A lysine, long-armed and positively charged, sits in a loop just ahead of a short strand on the target, a bacterial ribosomal protein eL8/eL30/eS12/Gadd45 domain-containing protein. The binder is an antibody Fv, numbered sequentially along each chain rather than by an antibody scheme.

Target sequence: MNEAKIRTLLGLARRARKLAVGASAVEAHLRKQAIYLILLAEDAGANKERKLQNQLTSLQLKCPVIRYANKHDLGEILNHPDVAIIGVLDRHFADGIIMHAHFDGK

Starting antibody: VH: EVKLVESGGGLVKPGGSLKLSCAASGFTFSNYWMSWVRQSPEKRLEWVAEVNRDGSAKYYPDTVTGRFTISRDNAKNILYLEMSSLRSEDTAMYYCTRPLSAGITSDPFKYWGQGTLVTVSA VL: DILLTQSPASLSASVGETVTITCRASENIGILFAWYQQKQGKSPQLLVYNIDKLAEGVPSRFSGSGSDTQFSLKINTLQPEDFGTYYCQHIGNPGTTFGGGTKLEIK

Modelled complex:
């Protein structure tokens, strides 16, 4: 995992207006099939994760989900109070984040 | 070391039922989504079930929906696949798989067990 | 659903040769694409993920490439241990699709 590159990509995607920030924005863009990646804060809680999976299943969407950072850290990256969920609205930013997010554990 | 060991395969008649187990060790089982993948006698690979970390969300392809149930016991580190209404086309080697990472839901399968054979024959 | 078509279905080659195996997707796909190697009588093993990233312990003579609908696995300077069956994979959420396999045999 390359934290520095993920933070940079999130910052660039925010400036390019290619992020859906928060549950309401993510839900709105899922219906349009405009989300290529979802980031979920590690401390978002099991209820939020379950609700997200139910939404994806009901819409029959194929969208990767990454558990990443915490609500405070995402908030700092995005200059926003505590952020639990983010949708990435551009395939190139999403692929770049995925490329740097993989961790091949022992 | 990461280990996945499947068991419970065997010979069953069409319409029968079988429950597979996968014993997991060498990693924190409850942190990972887990899957079952089967390989037909013709060597085709097919994903057949996936379950999230706490067992609350379960996913299946249309080929097995309504007949197969994935479940997990995080206290015992065991993954299960309950199969019912078995058909001859369910004959396959069944593999338990763990993804590459804990932090992403769309991950390749890094670790595979040795498989357990299910034969459905009249 | 996305269909993956591998070619060739089988291939004969000698140790020391370089071979390329292809996988074609029925529609454009992103980075969530992988290759597996399966030796006779063994489980599949992850070889390449994210199109071109080698899994841990995989020799550098393997390389993946591609985009959109066209993907390739190249094996430079074949070794005796490289013979077996190779599968491509598109990774969805949930679920996944595998190609039909390419059997690589010793000439």
């Amino acid at each position: 995992m390359n934290e520095a590159k993920i933070r940079t990509l999130l910052g660039l995607a925010r400036r390019a207006r290619k992020l859906a920030v928060g549950a309401s924005a993510v839900e709105a863009h899922l219906r349009k099939q405009a989300i290529y990646l979802i980031l979920l804060a590690e401390d978002a809680g099991a209820n939020k994760e379950r609700k997200l999976q139910n939404q994806l299943t009901s819409l029959q969407l194929k969208c990767p989900v990454i558990r990443y950072a915490n609500k405070h850290d995402l908030g700092e990256i995005l200059n926003h109070p505590d952020v639990a969920i983010i949708g990435v609205l551009d395939r190139h930013f999403a692929d770049g984040i995925i490329m740097h997010a993989h961790f091949d554990g022992k | 070391e990461v280990k996945l060991v499947e068991s419970g395969g065997g010979l069953v008649k069409p319409g029968g039922s079988l429950k597979l187990s996968c014993a997991a060790s060498g990693f924190t089982f409850s942190n990972y989504w887990m899957s079952w993948v089967r390989q037909s006698p013709e060597k085709r690979l097919e994903w057949v079930a996936e379950v999230n970390r706490d067992g609350s969300a379960k996913y299946y392809p249309d080929t097995v929906t309504g007949r197969f149930t994935i479940s997990r016991d995080n206290a015992k580190n065991i993954l299960y696949l309950e199969m019912s209404s078995l058909r001859s086309e369910d004959t396959a080697m069944y593999y338990c798989t763990r993804p590459l990472s804990a932090g992403i839901t769309s991950d390749p399968f890094k670790y595979w067990g040795q498989g357990t054979l299910v034969t459905v024959s009249a | 659903d996305i269909l993956l078509t591998q070619s060739p279905a089988s291939l004969s080659a000698s140790v020391g040769e370089t071979v390329t195996i292809t996988c074609r997707a029925s529609e454009n796909i992103g980075i969530l694409f992988a290759w597996y190697q399966q030796k006779q009588g063994k489980s599949p093993q992850l070889l390449v993920y994210n199109i071109d990233k080698l899994a841990e312990g995989v020799p550098s003579r393997f390389s993946g490439s591609g985009s959109d609908t066209q993907f390739s696995l190249k094996i430079n300077t074949l070794q005796p241990e490289d013979f077996g069956t190779y599968y491509c994979q598109h990774i969805g959420n949930p679920g996944t699709t595998f190609g039909g396999g390419t059997k690589l045999e010793i000439k």

Every structure and outcome here is a computer prediction that no experiment has checked. Each round mutates the parent sequence, meaning the best design so far, and is compared with it. At the outset, the antibody cannot be placed reliably on the target.

Round 1 combines heavy-chain S101E and I104S in CDR-H3 with light-chain L32M in CDR-L1, and predicted affinity is lower. The set adds a charge, removes a hydrophobic side chain and makes another more flexible. Neither design docks convincingly, and no single mutation can be blamed.

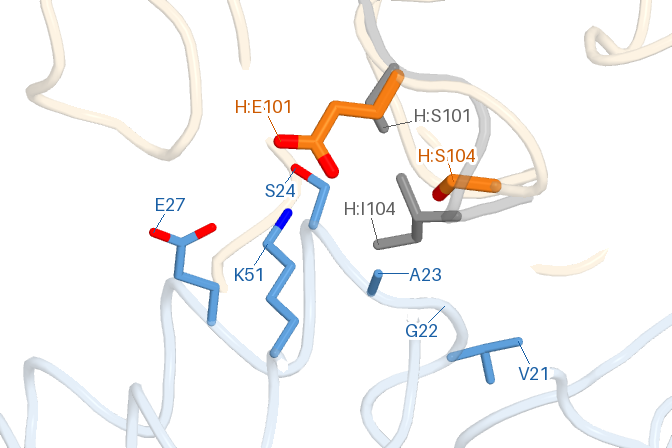
Heavy-chain S101E and I104S near target S24, E27 and K51, with the parent overlaid on the variant's pose, old side chains in gray, new ones in orange and target residues in blue. Here and below, any dashes link polar atoms that lie close in one sampled model; a bond that most other predictions lack is treated as absent in the text.

Round 2 tries heavy-chain L100I and I104H with light-chain L32W, which together are predicted to diminish binding. Two aliphatic side chains in the same loops become rings, but the placement stays too uncertain to suggest a cause.

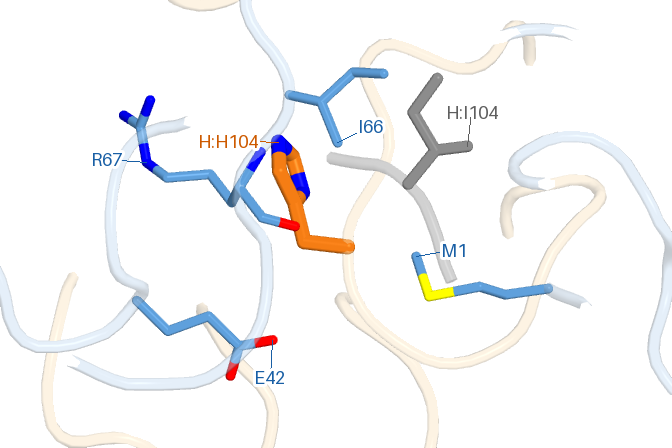
Heavy-chain I104H near target M1, E42, I66 and R67, with the parent overlaid on the variant's pose.

In round 3, heavy-chain I104T stands alone, and the modelled interaction gets weaker. Threonine keeps isoleucine's branching but is smaller and more polar. Hydrophobic bulk may matter here, though there are no dependable contacts to confirm it.

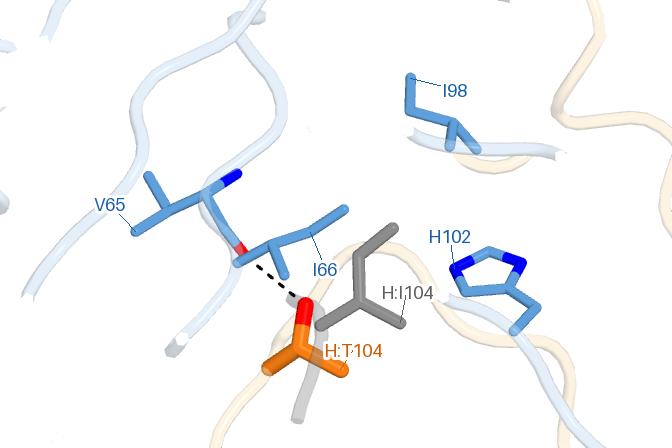
Heavy-chain I104T with target V65, I66, I98 and H102.

Round 4 makes light-chain Y49R, in the framework, and lowers predicted affinity. An aromatic ring gives way to a flexible cation, and the antibody still finds no clear position.

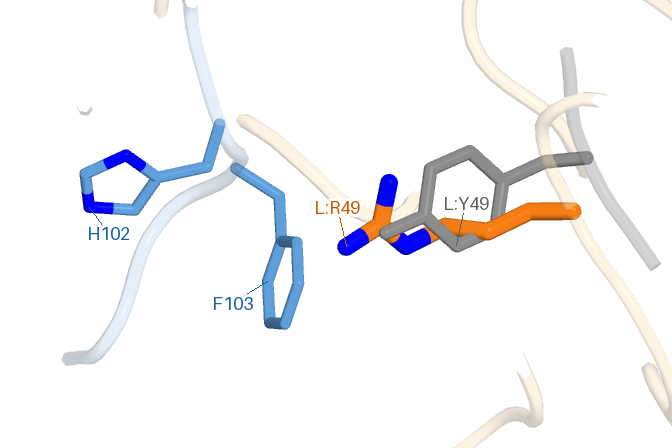
Light-chain Y49R with target H102 and F103.

Light-chain I31R, in round 5, is predicted to diminish binding. It puts a charge in place of a hydrophobic CDR-L1 side chain, again without a trustworthy complex to interpret. The starting antibody remains the parent sequence.

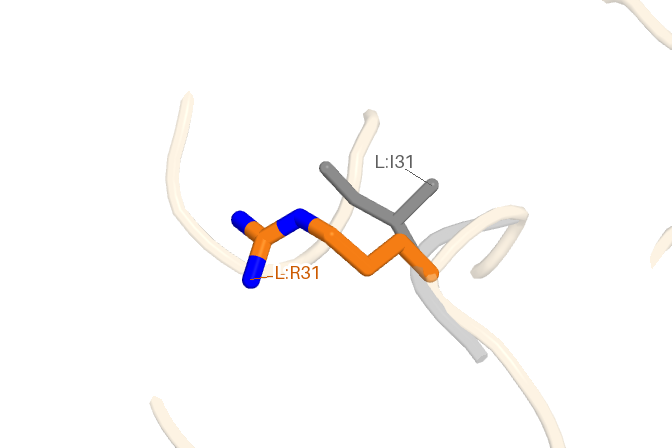
Light-chain I31R, with the parent overlaid on the variant's pose and no target residue near enough to draw.

Round 6 introduces heavy-chain N52S in CDR-H2, and the modelled interaction gets stronger. The antibody now has a defined position on the target, yet the serine makes no consistent contact with it. Any benefit is presumably indirect, perhaps because a smaller side chain lets neighboring residues settle. N52S is carried forward.

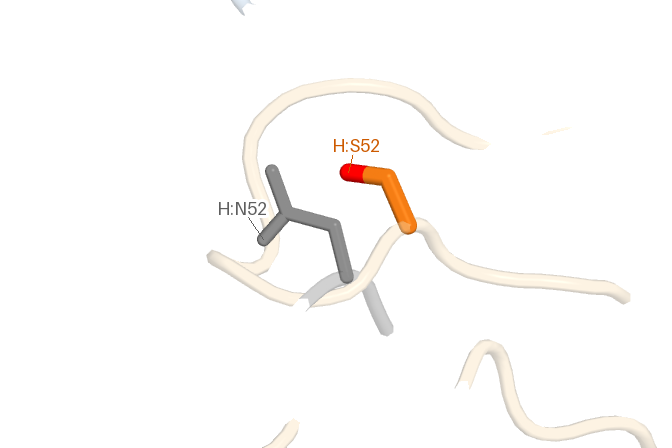
Heavy-chain N52S, with no target residue near enough to draw.

With heavy-chain S101D in round 7, predicted affinity is lower. The parent's CDR-H3 serine only grazes target F103, but with the negatively charged aspartate the whole placement becomes uncertain. A residue with little contact is not necessarily free to change.

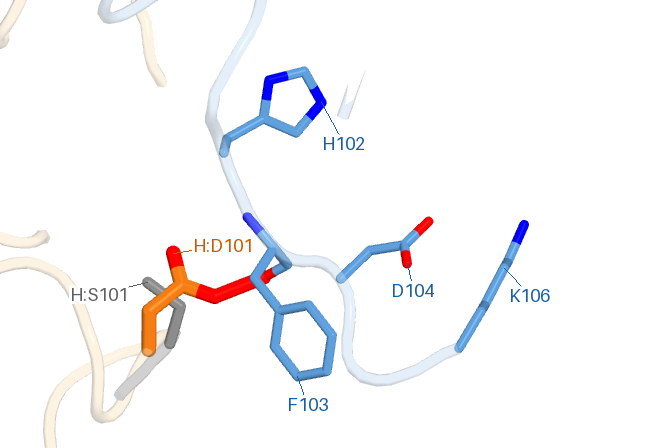
Heavy-chain S101D with target H102, F103, D104 and K106.

Round 8 tests heavy-chain E50W in CDR-H2, and the modelled interaction gets much weaker. The glutamate forms a salt bridge with target K62, the loop lysine, whereas the variant has no reliable docking. Tryptophan cannot balance that charge, and its bulk may also crowd the lysine.

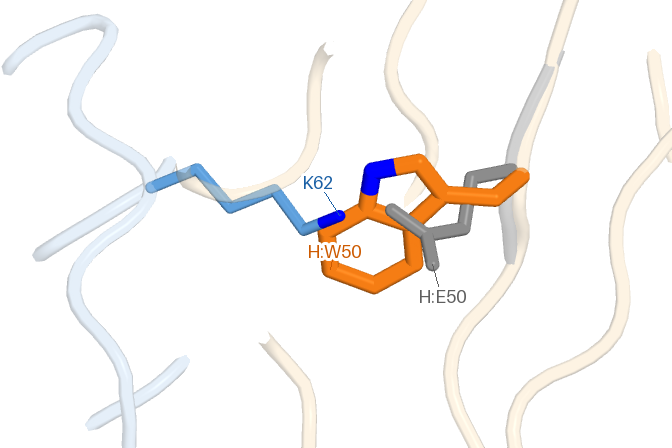
Heavy-chain E50W with target K62, the variant overlaid on the parent's pose.

Heavy-chain S101T, in round 9, is predicted to diminish binding. Threonine keeps the hydroxyl and adds only a methyl group, yet the defined placement is lost. Serine's faint contact with target F103 does not explain this, although the aspartate and threonine results both fit a need for a small residue.

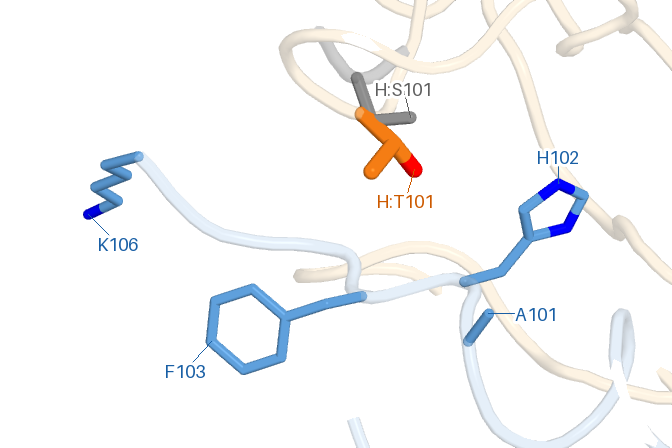
Heavy-chain S101T with target A101, H102, F103 and K106.

Round 10 makes heavy-chain S106N in CDR-H3, and predicted affinity falls. Serine rests against target P64, while the asparagine variant cannot be placed with confidence. A polar amide may be a poor partner for proline's nonpolar ring.

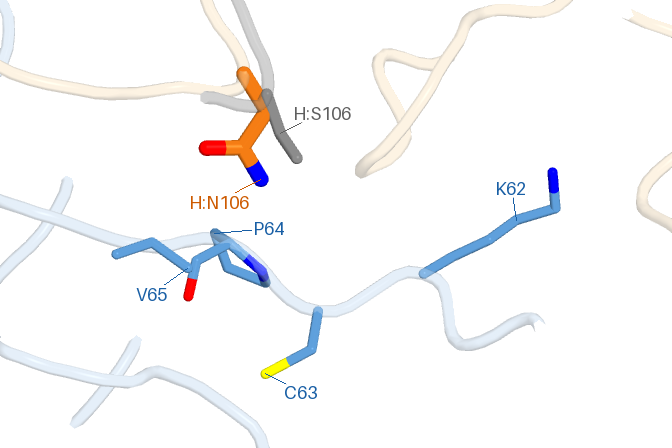
Heavy-chain S106N with target K62, C63, P64 and V65.

In round 11, heavy-chain S56G leaves predicted affinity essentially unchanged. Serine and glycine at this CDR-H2 position both just brush target R50, so the side chain seems to contribute little. The parent sequence still carries only N52S.

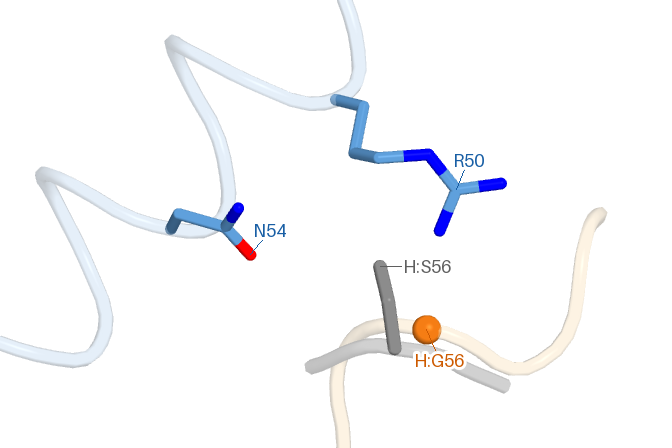
Heavy-chain S56G with target R50 and N54.

Round 12 introduces heavy-chain G103V in CDR-H3, which is predicted to boost binding greatly. Both residues make a backbone-to-backbone hydrogen bond with target R67. Elsewhere, heavy-chain Y59 loses a hydrogen bond to target T57, and light-chain N93 stops resting on target L61, so the contacts do not account for the gain. One possibility is that replacing flexible glycine steadies the loop against the target's strand. V103 joins the parent sequence.

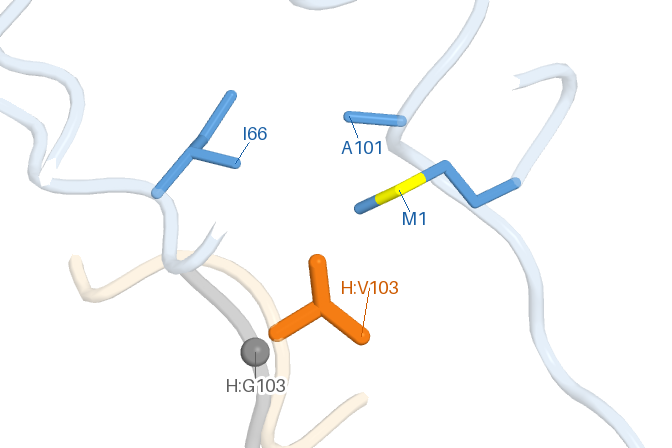
Heavy-chain G103V with target M1, I66 and A101.

Round 13 changes the same position with heavy-chain V103N, and predicted affinity is higher. Asparagine keeps the backbone pairing, lies against target R67 and hydrogen-bonds to that residue's backbone through its side chain. Valine has no polar group to do this, which may explain the difference.

The surrounding contacts shift too. Heavy-chain Y32 and S101 gain hydrogen bonds to the target's G105 backbone and H102, respectively, and heavy-chain R98 forms a salt bridge with target D104. Heavy-chain E50 loses its bridge to target K62, and heavy-chain I104 loses its packing against target P64 and I98. N103 is kept.

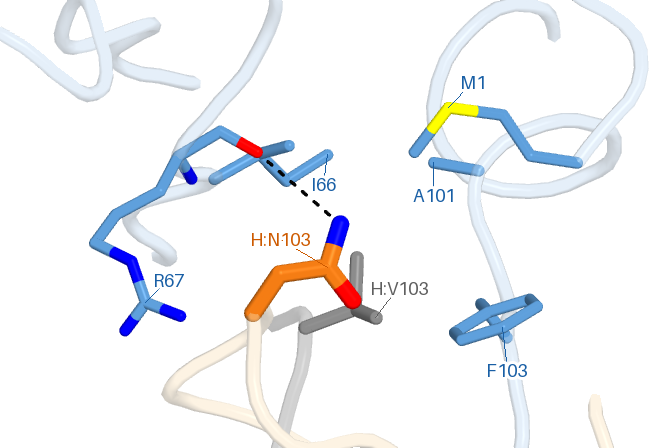
Heavy-chain V103N with target M1, I66, R67, A101 and F103.

Round 14 combines heavy-chain S106L with light-chain I91E and P94Y in CDR-L3, and the modelled interaction gets stronger. Where serine meets only target P64, leucine spreads its nonpolar surface across K62, C63 and P64. Light-chain E91 replaces an isoleucine that has no lasting contact and forms a salt bridge with target K62. Light-chain Y94, like the proline, only skims target L61 and K62, adding faint contact with Q33 and Q60.

Meanwhile, heavy-chain E50 regains its bridge to target K62, and heavy-chain Y59 leans on that lysine and hydrogen-bonds to the backbone of target L61. The contacts that heavy-chain Y32, R98 and S101 acquire in round 13 disappear. Enclosing the lysine more fully is a plausible source of the gain, but no mutation is tested alone. All three enter the parent sequence.

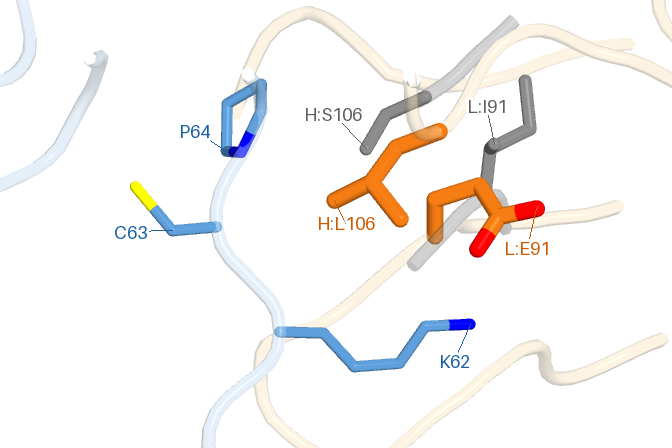
Heavy-chain S106L and light-chain I91E with target K62, C63 and P64.

Round 15 makes heavy-chain T105V in CDR-H3, and predicted affinity is far lower. Threonine hydrogen-bonds to the backbone of target V65 through both its own backbone and its hydroxyl. Valine has nearly the same shape and keeps the backbone pairing, but offers only nonpolar contact in place of the hydroxyl's bond. The side chain of heavy-chain N103 also switches from the backbone of target R67 to its side chain. The strand's exposed backbone appears to need polar partners, and T105 stays.

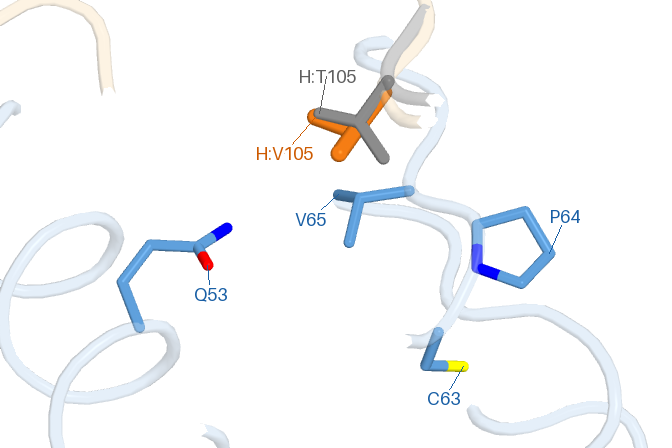
Heavy-chain T105V with target Q53, C63, P64 and V65.

In round 16, heavy-chain Y59L in CDR-H2 is predicted to diminish binding sharply. Tyrosine lies across target T57, L61 and K62 and hydrogen-bonds to the L61 backbone, while leucine scarcely reaches T57. The loss probably reflects the missing ring, the missing hydroxyl or both, and the mutation is dropped.

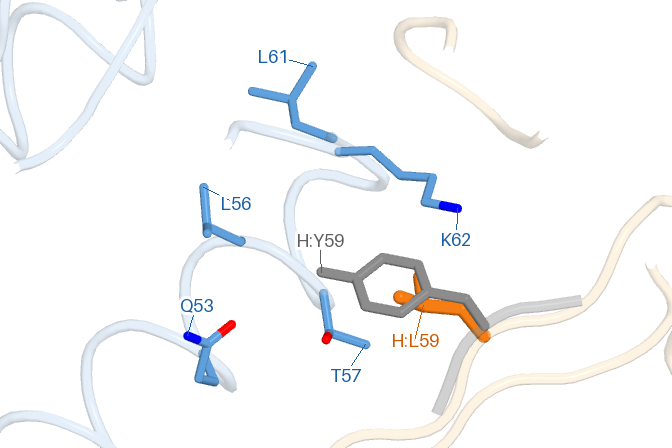
Heavy-chain Y59L with target Q53, L56, T57, L61 and K62.

The best design overall comes from round 14 and carries heavy-chain N52S, G103N and S106L with light-chain I91E and P94Y. Its interface is modelled with confidence, and its predicted affinity is far higher than the starting antibody's.

Final antibody: VH: EVKLVESGGGLVKPGGSLKLSCAASGFTFSNYWMSWVRQSPEKRLEWVAEVSRDGSAKYYPDTVTGRFTISRDNAKNILYLEMSSLRSEDTAMYYCTRPLSANITLDPFKYWGQGTLVTVSA VL: DILLTQSPASLSASVGETVTITCRASENIGILFAWYQQKQGKSPQLLVYNIDKLAEGVPSRFSGSGSDTQFSLKINTLQPEDFGTYYCQHEGNYGTTFGGGTKLEIK

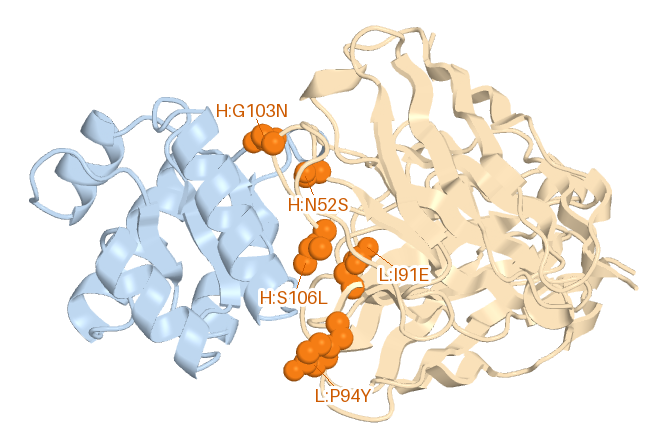
The whole final complex, with the target in pale blue, the antibody in pale orange and the side chains that differ from the start as orange spheres.

Against this target, the predictions favor a binder that surrounds K62 and pairs with the strand from V65 to R67. Around the lysine, they favor glutamates at heavy-chain 50 and light-chain 91, tyrosine at heavy-chain 59 and leucine at heavy-chain 106, though the evidence for E91 and L106 comes only from a combined change. Along the strand, they favor asparagine at heavy-chain 103 and threonine at heavy-chain 105, whose polar side chains reinforce the backbone pairing. Serine is preferred at heavy-chain 52 and 101, despite making little or no contact.

The final model also sets hydrophobic residues against the neighboring surface: heavy-chain I104 meets target I66, A101 and H102, and light-chain I31 and L32 meet target I98. Light-chain Y49 rests against target H102. Heavy-chain R53 and D54 form salt bridges with target E49 and R50, respectively, although no round tests them.

The predictions argue most strongly against replacing the acid at heavy-chain 50 with a bulky ring, removing the hydroxyl at heavy-chain 105, trading the tyrosine at heavy-chain 59 for a shorter aliphatic side chain, or leaving glycine at heavy-chain 103.